The target is an ATP-grasp domain-containing protein from the Streptomyces griseus group.

Target sequence: MTVLAALLRDSRISWLCGVDALFAAENKLVQYRAAEAIGLRVPATFVCADPDYLAAELGEPFVIKPLGPGNFTDGDGVDRVVHTQAVTAQDLAGADLLGAPFLAQKMLTARSHLRVVTVQERAWAAELNADGLPLDWRRAARAHGSFVRSSRWDSVEQDAVRLAQHLQTGFTCQDWIVDSAGPAFVDLNPGGQWLFLPDNMAAQIADSLASWLRGS

Starting nanobody, numbered sequentially along the chain: QVQLQESGGGLVQAGESLRLSCAASGGTSSIRRMGWFRQAPGKEREFVASINWVTGSTYAMDFVKGRFTISRDNSKNTLYLQMNSLKPEDTAVYYCAARRPSLVDSLYGYESYWGQGTQVTVSS

Co-folded model of the target and the binder:
């Protein structure tokens, strides 16, 4: 059992979740601890806590995100699907999500989203304007094709590399939000998708991956 | 407990410069970020600029970009804000802020610490 599993059994964590949810939570918490250790902004995050406690700590609305496949059976035996969404404590309590694994996060009001790919010491940031997009931009039909390469985020690119190095991963796809206080780290995926990014950016990423795999 | 002491505010004419300082003391080894906020009369406090205390990366809002520079003294626990080409709309109380992880390394986020503020007044 990991340090994360011991923390999830702490008396301040008042619910049980399945092994897959514990593993997913461990990966997210490792990312957030690494980001905190190197001084990155991250939204405040909890794993499956009391709705009133979450409202007090995060403000309302706050964001919930599924930890598992997003499907669960509620207390009445009805199968349901959880999406990334903004909720209040009342919404969450009324949804009867007992037993469903989720992360709860402070809601940031995105001005834009950054997709940052890292390969070894290199990084590429692309930016997507958040105006008119849903909370989870991946749900918008045209969002993937609307990312634009941006040179204005060199400091985010450098910090994204530092995060990847701290986590000892040679390849990452990272999601960041830019709000009224600047960039904040949200997620890192060592197996994330990047082929949807602008063609010259995707080509450079592919070249860097090929070089890394050859040992050059 | 982190304590922050601002200095360097005052009354200046439009177009002039000021340099704000913020000395940090008490438990400073765990500080992860520092920054400047301001609050004009009758307005909500707004973010101005921040620096990652670990990596040195900086960010400043567009309304001050090119005019204000945030920096630190690596040998001291001191944050600076160099404010050039000041305008009357920059008139506000300027607050230093520091952020560190919770003492229990909580999943809940950061503890934030604030200075008492220093008044900057820019006359036309």
């Amino acid at each position: 059992m990991t340090v994360l599993a011991a923390l999830l059994r702490d008396s301040r964590i008042s619910w049980l979740c399945g092994v897959d949810a514990l593993f997913a939570a461990e990966n997210k918490l490792v990312q957030y601890r690494a980001a905190e250790a190197i001084g990155l902004r991250v939204p405040a995050t909890f794993v499956c806590a009391d709705p009133d406690y979450l409202a007090a700590e995060l403000g309302e609305p706050f964001v919930i995100k599924p930890l598992g496949p997003g499907n669960f059976t509620d207390g009445d035996g009805v199968d349901r699907v959880v999406h990334t969404q903004a909720v209040t404590a009342q919404d969450l309590a009324g949804a009867d999500l007992l037993g469903a694994p989720f992360l709860a996060q402070k809601m940031l009001t995105a001005r834009s989203h950054l997709r940052v790919v890292t390969v070894q010491e290199r990084a590429w940031a692309a930016e997507l304007n958040a105006d008119g997009l849903p909370l989870d931009w991946r749900r918008a039909a045209r969002a993937h094709g609307s990312f634009v390469r941006s040179s204005r985020w060199d400091s985010v690119e450098q910090d994204a590399v530092r995060l990847a190095q701290h986590l000892q991963t040679g390849f990452t796809c990272q999601d960041w939000i830019v709000d009224s206080a600047g960039p904040a780290f949200v997620d890192l995926n060592p197996g994330g998708q990047w082929l949807f990014l602008p063609d010259n950016m995707a080509a450079q990423i592919a070249d860097s991956l090929a070089s890394w795999l050859r040992g050059s | 407990q982190v304590q922050l002491q601002e200095s360097g505010g005052g009354l200046v004419q439009a177009g002039e410069s000021l340099r704000l300082s913020c000395a940090a003391s008490g438990g400073t080894s765990s500080i992860r970020r520092m920054g400047w906020f301001r609050q004009a009369p009758g307005k909500e406090r707004e973010f101005v600029a921040s620096i990652n205390w670990v990596t040195g990366s900086t960010y400043a809002m567009d309304f001050v970009k090119g005019r204000f520079t945030i920096s630190r003294d690596n040998s001291k626990n001191t944050l600076y804000l160099q404010m050039n080409s000041l305008k009357p709309e920059d008139t506000a109380v300027y607050y230093c802020a520091a952020r560190r992880p919770s003492l229990v390394d909580s999943l809940y986020g950061y503890e934030s610490y604030w200075g008492q503020g220093t008044q900057v007044t820019v006359s036309s």

Every structure and outcome here is predicted, and none is measured.

Does the nanobody's Tyr108 to Trp mutant show enhanced predicted affinity over the starting design?

Result: No, greatly diminished. In CDR3, Tyr108 only grazes target Ala44 and Thr45, yet with Trp the binder cannot be placed reliably. The larger ring may not fit, though such light contacts explain little.

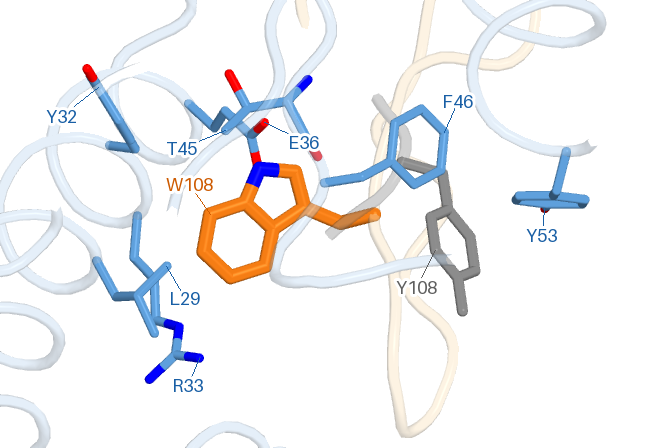
Tyr108 to Trp near target Tyr32, Arg33 and Thr45, with the old side chain gray, the new one orange and target residues blue. The close-ups each come from a single predicted structure, whose polar contacts are dashed; the text follows the consensus of the predictions, so the two can differ.

Would you say Tyr110 to Phe pushes predicted affinity up or down?

Result: Down. This CDR3 tyrosine hydrogen-bonds to the backbone of target Leu40. Phe, lacking the hydroxyl, rests against target Glu36 instead, which suggests that a ring with a polar group suits this spot.

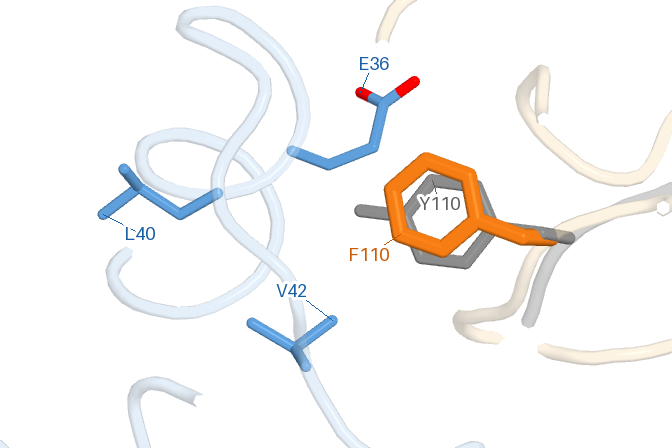
Tyr110 to Phe beside target Glu36, Leu40 and Val42.

Are Arg32 to Leu and Asp105 to Asn together expected to increase affinity?

Result: No; a large decrease is expected. Binder Arg32, in CDR1, hydrogen-bonds to the target's Glu36 backbone and touches its Gly39, while Asp105 in CDR3 has no steady partner. The mutant has no dependable binding mode, and neither mutation can be blamed alone.

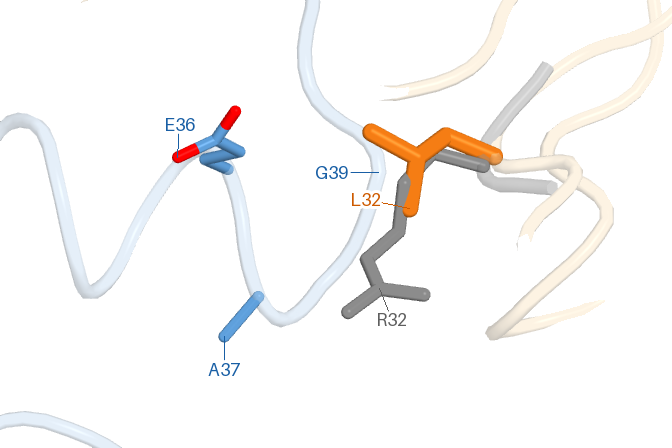
Arg32 to Leu beside target Glu36, Ala37 and Gly39.

If the binder's Arg33 to Lys and Gly109 to Met were the only changes, would predicted binding remain the same?

Result: No, it would fall sharply. Arg33 in CDR1 lies against target Gly39 and Arg41 and hydrogen-bonds to the Gly39 backbone; Gly109 in CDR3 makes no lasting contact. Lys shortens the reach and Met adds bulk, so either might explain why the mutant's placement becomes uncertain.

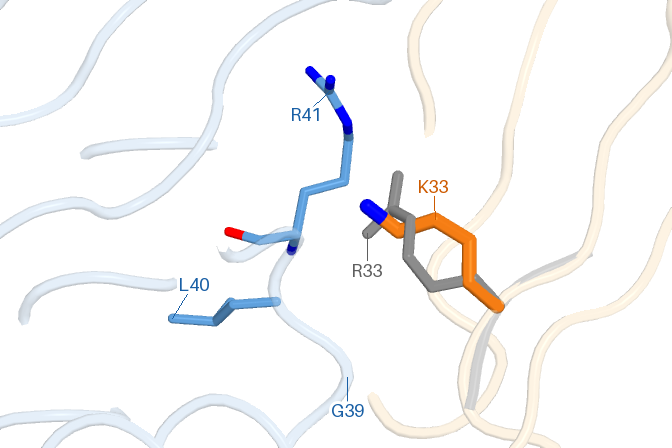
Arg33 to Lys, overlaid on the earlier pose, with target Gly39, Leu40 and Arg41.

Does the mutant combining Arg32 to Thr and Thr55 to Gln show enhanced predicted affinity?

Result: No, much diminished. Besides replacing Arg32, it alters a CDR2 threonine that hydrogen-bonds to target Asp159 and leans on target Arg162. No convincing complex emerges, so simply keeping both positions polar seems insufficient.

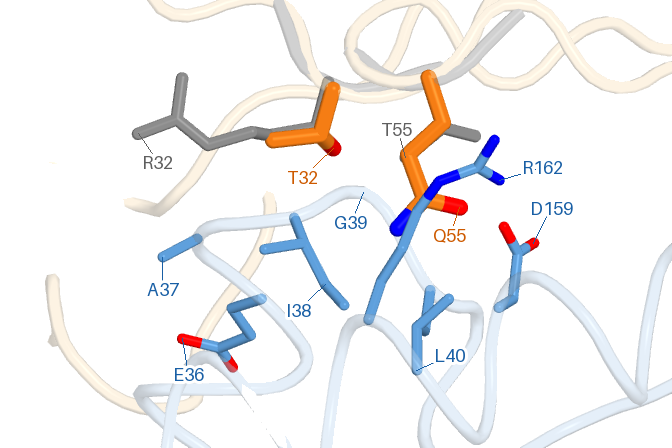
Arg32 to Thr and Thr55 to Gln, overlaid on the earlier pose, with target Glu36, Gly39, Asp159 and Arg162.

Which way do you think Thr55 to Ile with Tyr59 to Leu pushes predicted affinity?

Result: Far down. Ile cannot make threonine's hydrogen bond to target Asp159, and Leu removes a CDR2 ring that sits against target Trp153, Gly182 and Pro183. Either loss could be why the binder finds no clear position.

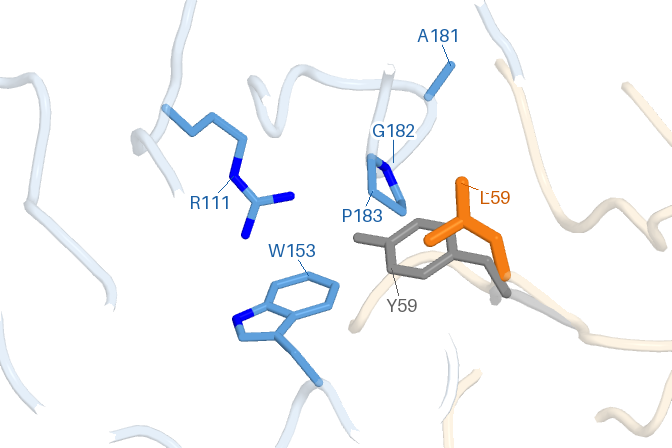
Tyr59 to Leu, overlaid on the earlier pose, with target Trp153, Gly182 and Pro183.

Is Leu107 to Tyr expected to increase affinity?

Result: Yes, an increase is expected. Leu107 in CDR3 only brushes target Thr45 and Phe46, whereas Tyr settles against target Ala44 and Phe46. Its broad ring probably covers this strand and the adjoining loop better. This mutant becomes the current lead.

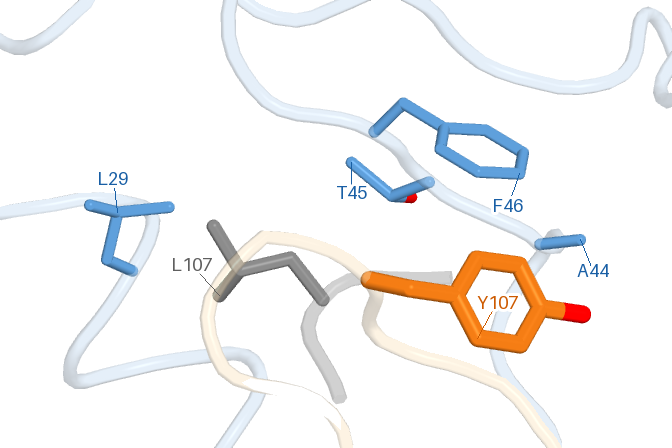
Leu107 to Tyr with target Ala44, Thr45 and Phe46.

If Thr58 to Ile were the only difference from the current lead, would predicted binding remain the same?

Result: No, it would increase. Thr58 in CDR2 hardly meets target Ser155, but Ile58 hydrogen-bonds to it through its own backbone. Framework Phe47 gains a backbone bond with target Ser180 and contact with target Gly182, binder Tyr59 trades Gly182 for Ser155, and binder Arg33 stops packing against target Gly39. The effect looks indirect, perhaps a reseating of the binder. Ile58 is carried forward.

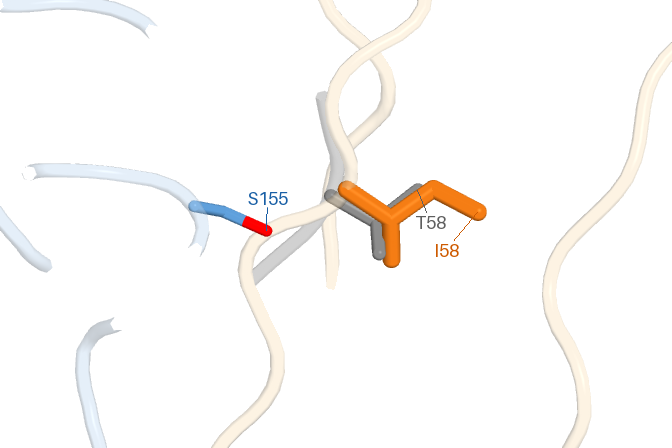
Thr58 to Ile beside target Ser155.

Does the Val104 to Ala mutant show enhanced predicted affinity over the current lead?

Result: No, comparable. Either residue at this CDR3 position merely skims target Arg33, so trimming the side chain apparently costs little. Val104 stays.

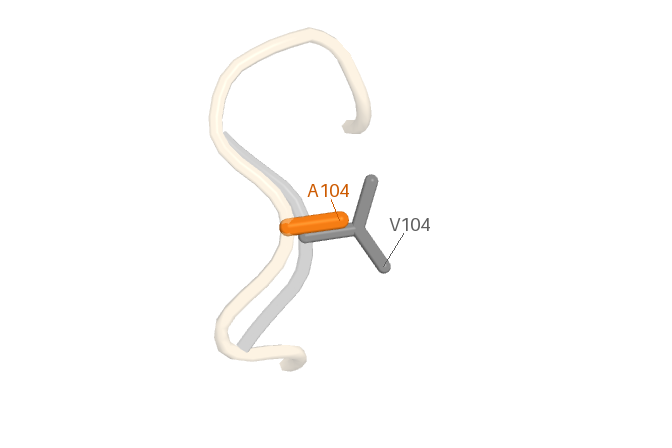
Val104 to Ala, with no target residue near enough to draw.

What is your guess for Arg32 to Tyr with Val104 to Gly: is predicted affinity up or down?

Result: Down. Binder Tyr32 still touches target Gly39 but lacks arginine's hydrogen bonds to the target backbone at Glu36 and Ala37. Gly104, like Val, scarcely reaches target Arg33. Binder Thr55, Tyr107 and Gly109 also lose hydrogen bonds to target Asp159, Arg33 and Glu36, respectively, suggesting a wider loosening.

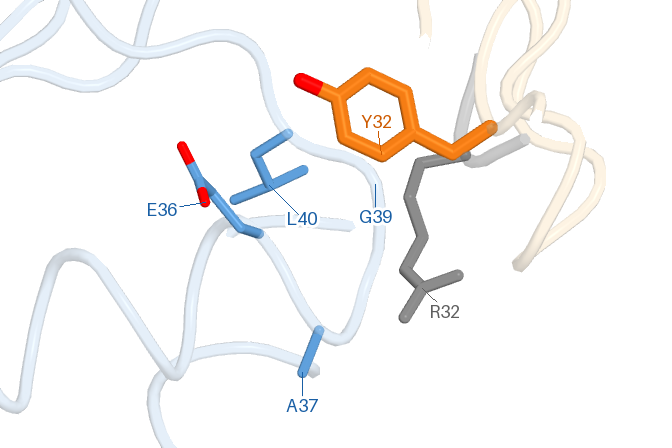
Arg32 to Tyr with target Glu36, Ala37, Gly39 and Leu40.

Is Arg32 to Tyr alone expected to increase affinity?

Result: No; a large decrease is expected. The binder no longer docks convincingly, which shows that this position matters by itself. Arginine may suit the backbone carbonyls at the end of the target helix around Ala37. The contacts do not explain why adding Gly104 softens the loss.

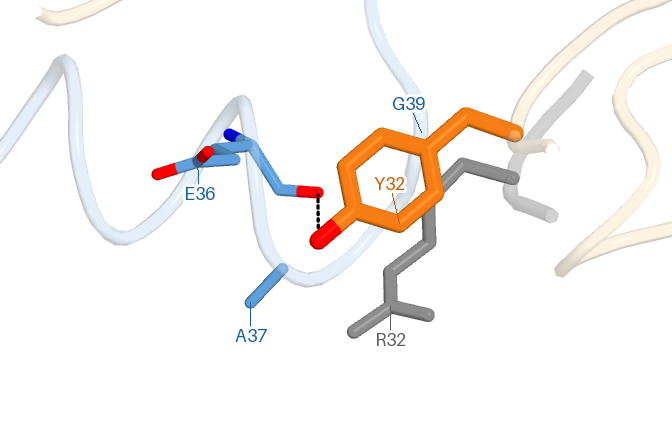
Arg32 to Tyr with target Glu36, Ala37 and Gly39.

If Tyr59 to Trp and Tyr110 to His were the only differences from the current lead, would predicted binding remain the same?

Result: Yes, roughly. Trp59 keeps tyrosine's contacts with target Ser155, Val156, Asp159 and Pro183, including the Asp159 hydrogen bond, and adds Leu40 and Trp176. Tyr110 spans target Glu36 and Gly39 through Arg41, with bonds to the backbone, but His retains only the Arg41 contact. Binder Pro101 now meets target Glu36, while binder Arg32 and Asn52 lose bonds to target Glu36 and Gly39, respectively. Gains and losses may cancel, and neither mutation is kept.

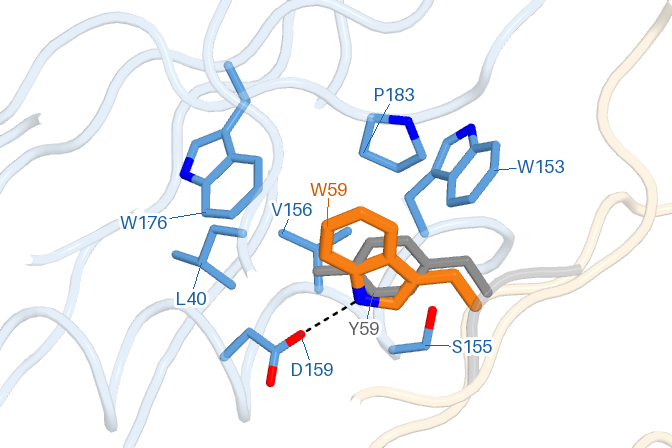
Tyr59 to Trp among target Leu40, Val156, Asp159, Trp176 and Pro183.

Does the Ser106 to Val mutant show enhanced predicted affinity?

Result: No, diminished. Ser106 in CDR3 lightly touches the target strand from Thr45 to Val47, and Val106 forms a backbone-to-backbone bond with Val47. Binder Arg33 and Ser57 also gain contacts, while Tyr110 loses its packing against target Gly39. These changes, mostly gains, do not explain the decline.

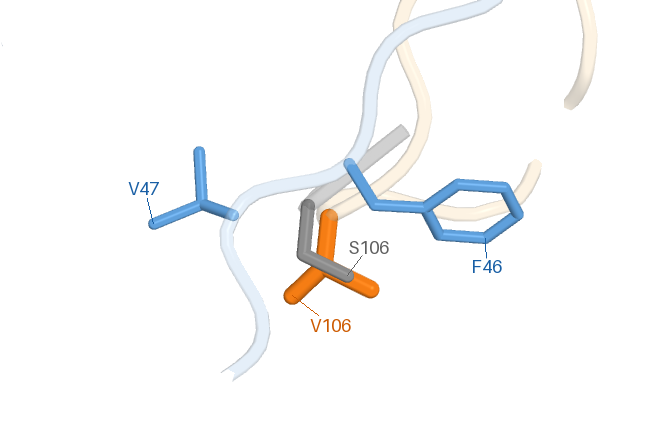
Ser106 to Val beside target Phe46 and Val47.

In your view, does Tyr110 to Trp push predicted affinity up or down?

Result: Neither direction, it seems. Trp covers the same target residues and keeps the hydrogen bond to the Leu40 backbone, presumably through its ring NH. Both this position and binder Arg32 lose their bonds to target Glu36 without evident cost. Tyr110 stays.

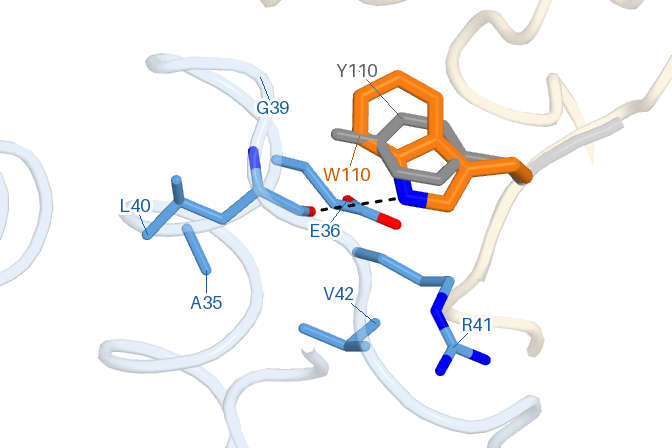
Tyr110 to Trp with target Glu36, Gly39, Leu40 and Arg41.

Are Trp53 to Leu and Tyr107 to Arg together expected to increase affinity?

Result: Yes, an increase is expected. Position 53 in CDR2 has no steady target contact before or after. Arg107 keeps the backbone's bond to target Arg33 and the contact with target Phe46, but gives up Ala44. Binder Tyr110 moves a hydrogen bond from target Leu40 to Gly39, and binder Arg32 loses its bond to target Glu36. The contacts offer no clear cause, and neither mutation can take sole credit. Both are kept.

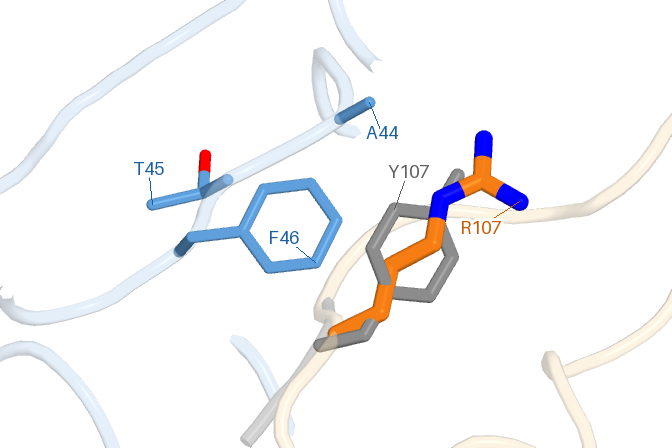
Tyr107 to Arg with target Ala44, Thr45 and Phe46.

The best design overall carries Trp53 to Leu, Thr58 to Ile and Leu107 to Arg. Its interface is modelled with confidence, and it is predicted to bind far better than the starting nanobody.

Final sequence: QVQLQESGGGLVQAGESLRLSCAASGGTSSIRRMGWFRQAPGKEREFVASINLVTGSIYAMDFVKGRFTISRDNSKNTLYLQMNSLKPEDTAVYYCAARRPSLVDSRYGYESYWGQGTQVTVSS

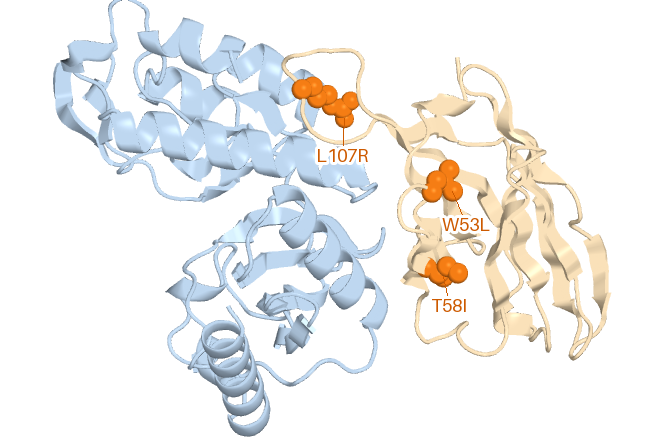
The final complex, with the target pale blue, the binder pale orange and the side chains that differ from the start as orange spheres.

What, then, does this target want? The predictions favor hydrogen-bond donors facing its backbone from Glu36 to Leu40, supplied by binder Arg33, Asn52 and Tyr110. At position 110 they prefer a large ring that can donate such a bond, Tyr or Trp rather than Phe. Around target Asp159, they favor the charge of binder Arg33, the hydroxyls of Thr55 and Ser57, and a polar aromatic at 59, with Ile at 58. Framework Phe47 holds the target loop from Ser180 to Gly182. Along the target's Thr45 and Phe46, the favored binder residues are Tyr108 and a long side chain at 107, either Tyr or, together with Leu53, Arg.

The predictions argue against Trp108, Val106 and the tested pairs that disturb binder Arg33 or Thr55. They also favor keeping Arg32: every mutant replacing it fares worse, even though it is not among the final design's steady contacts.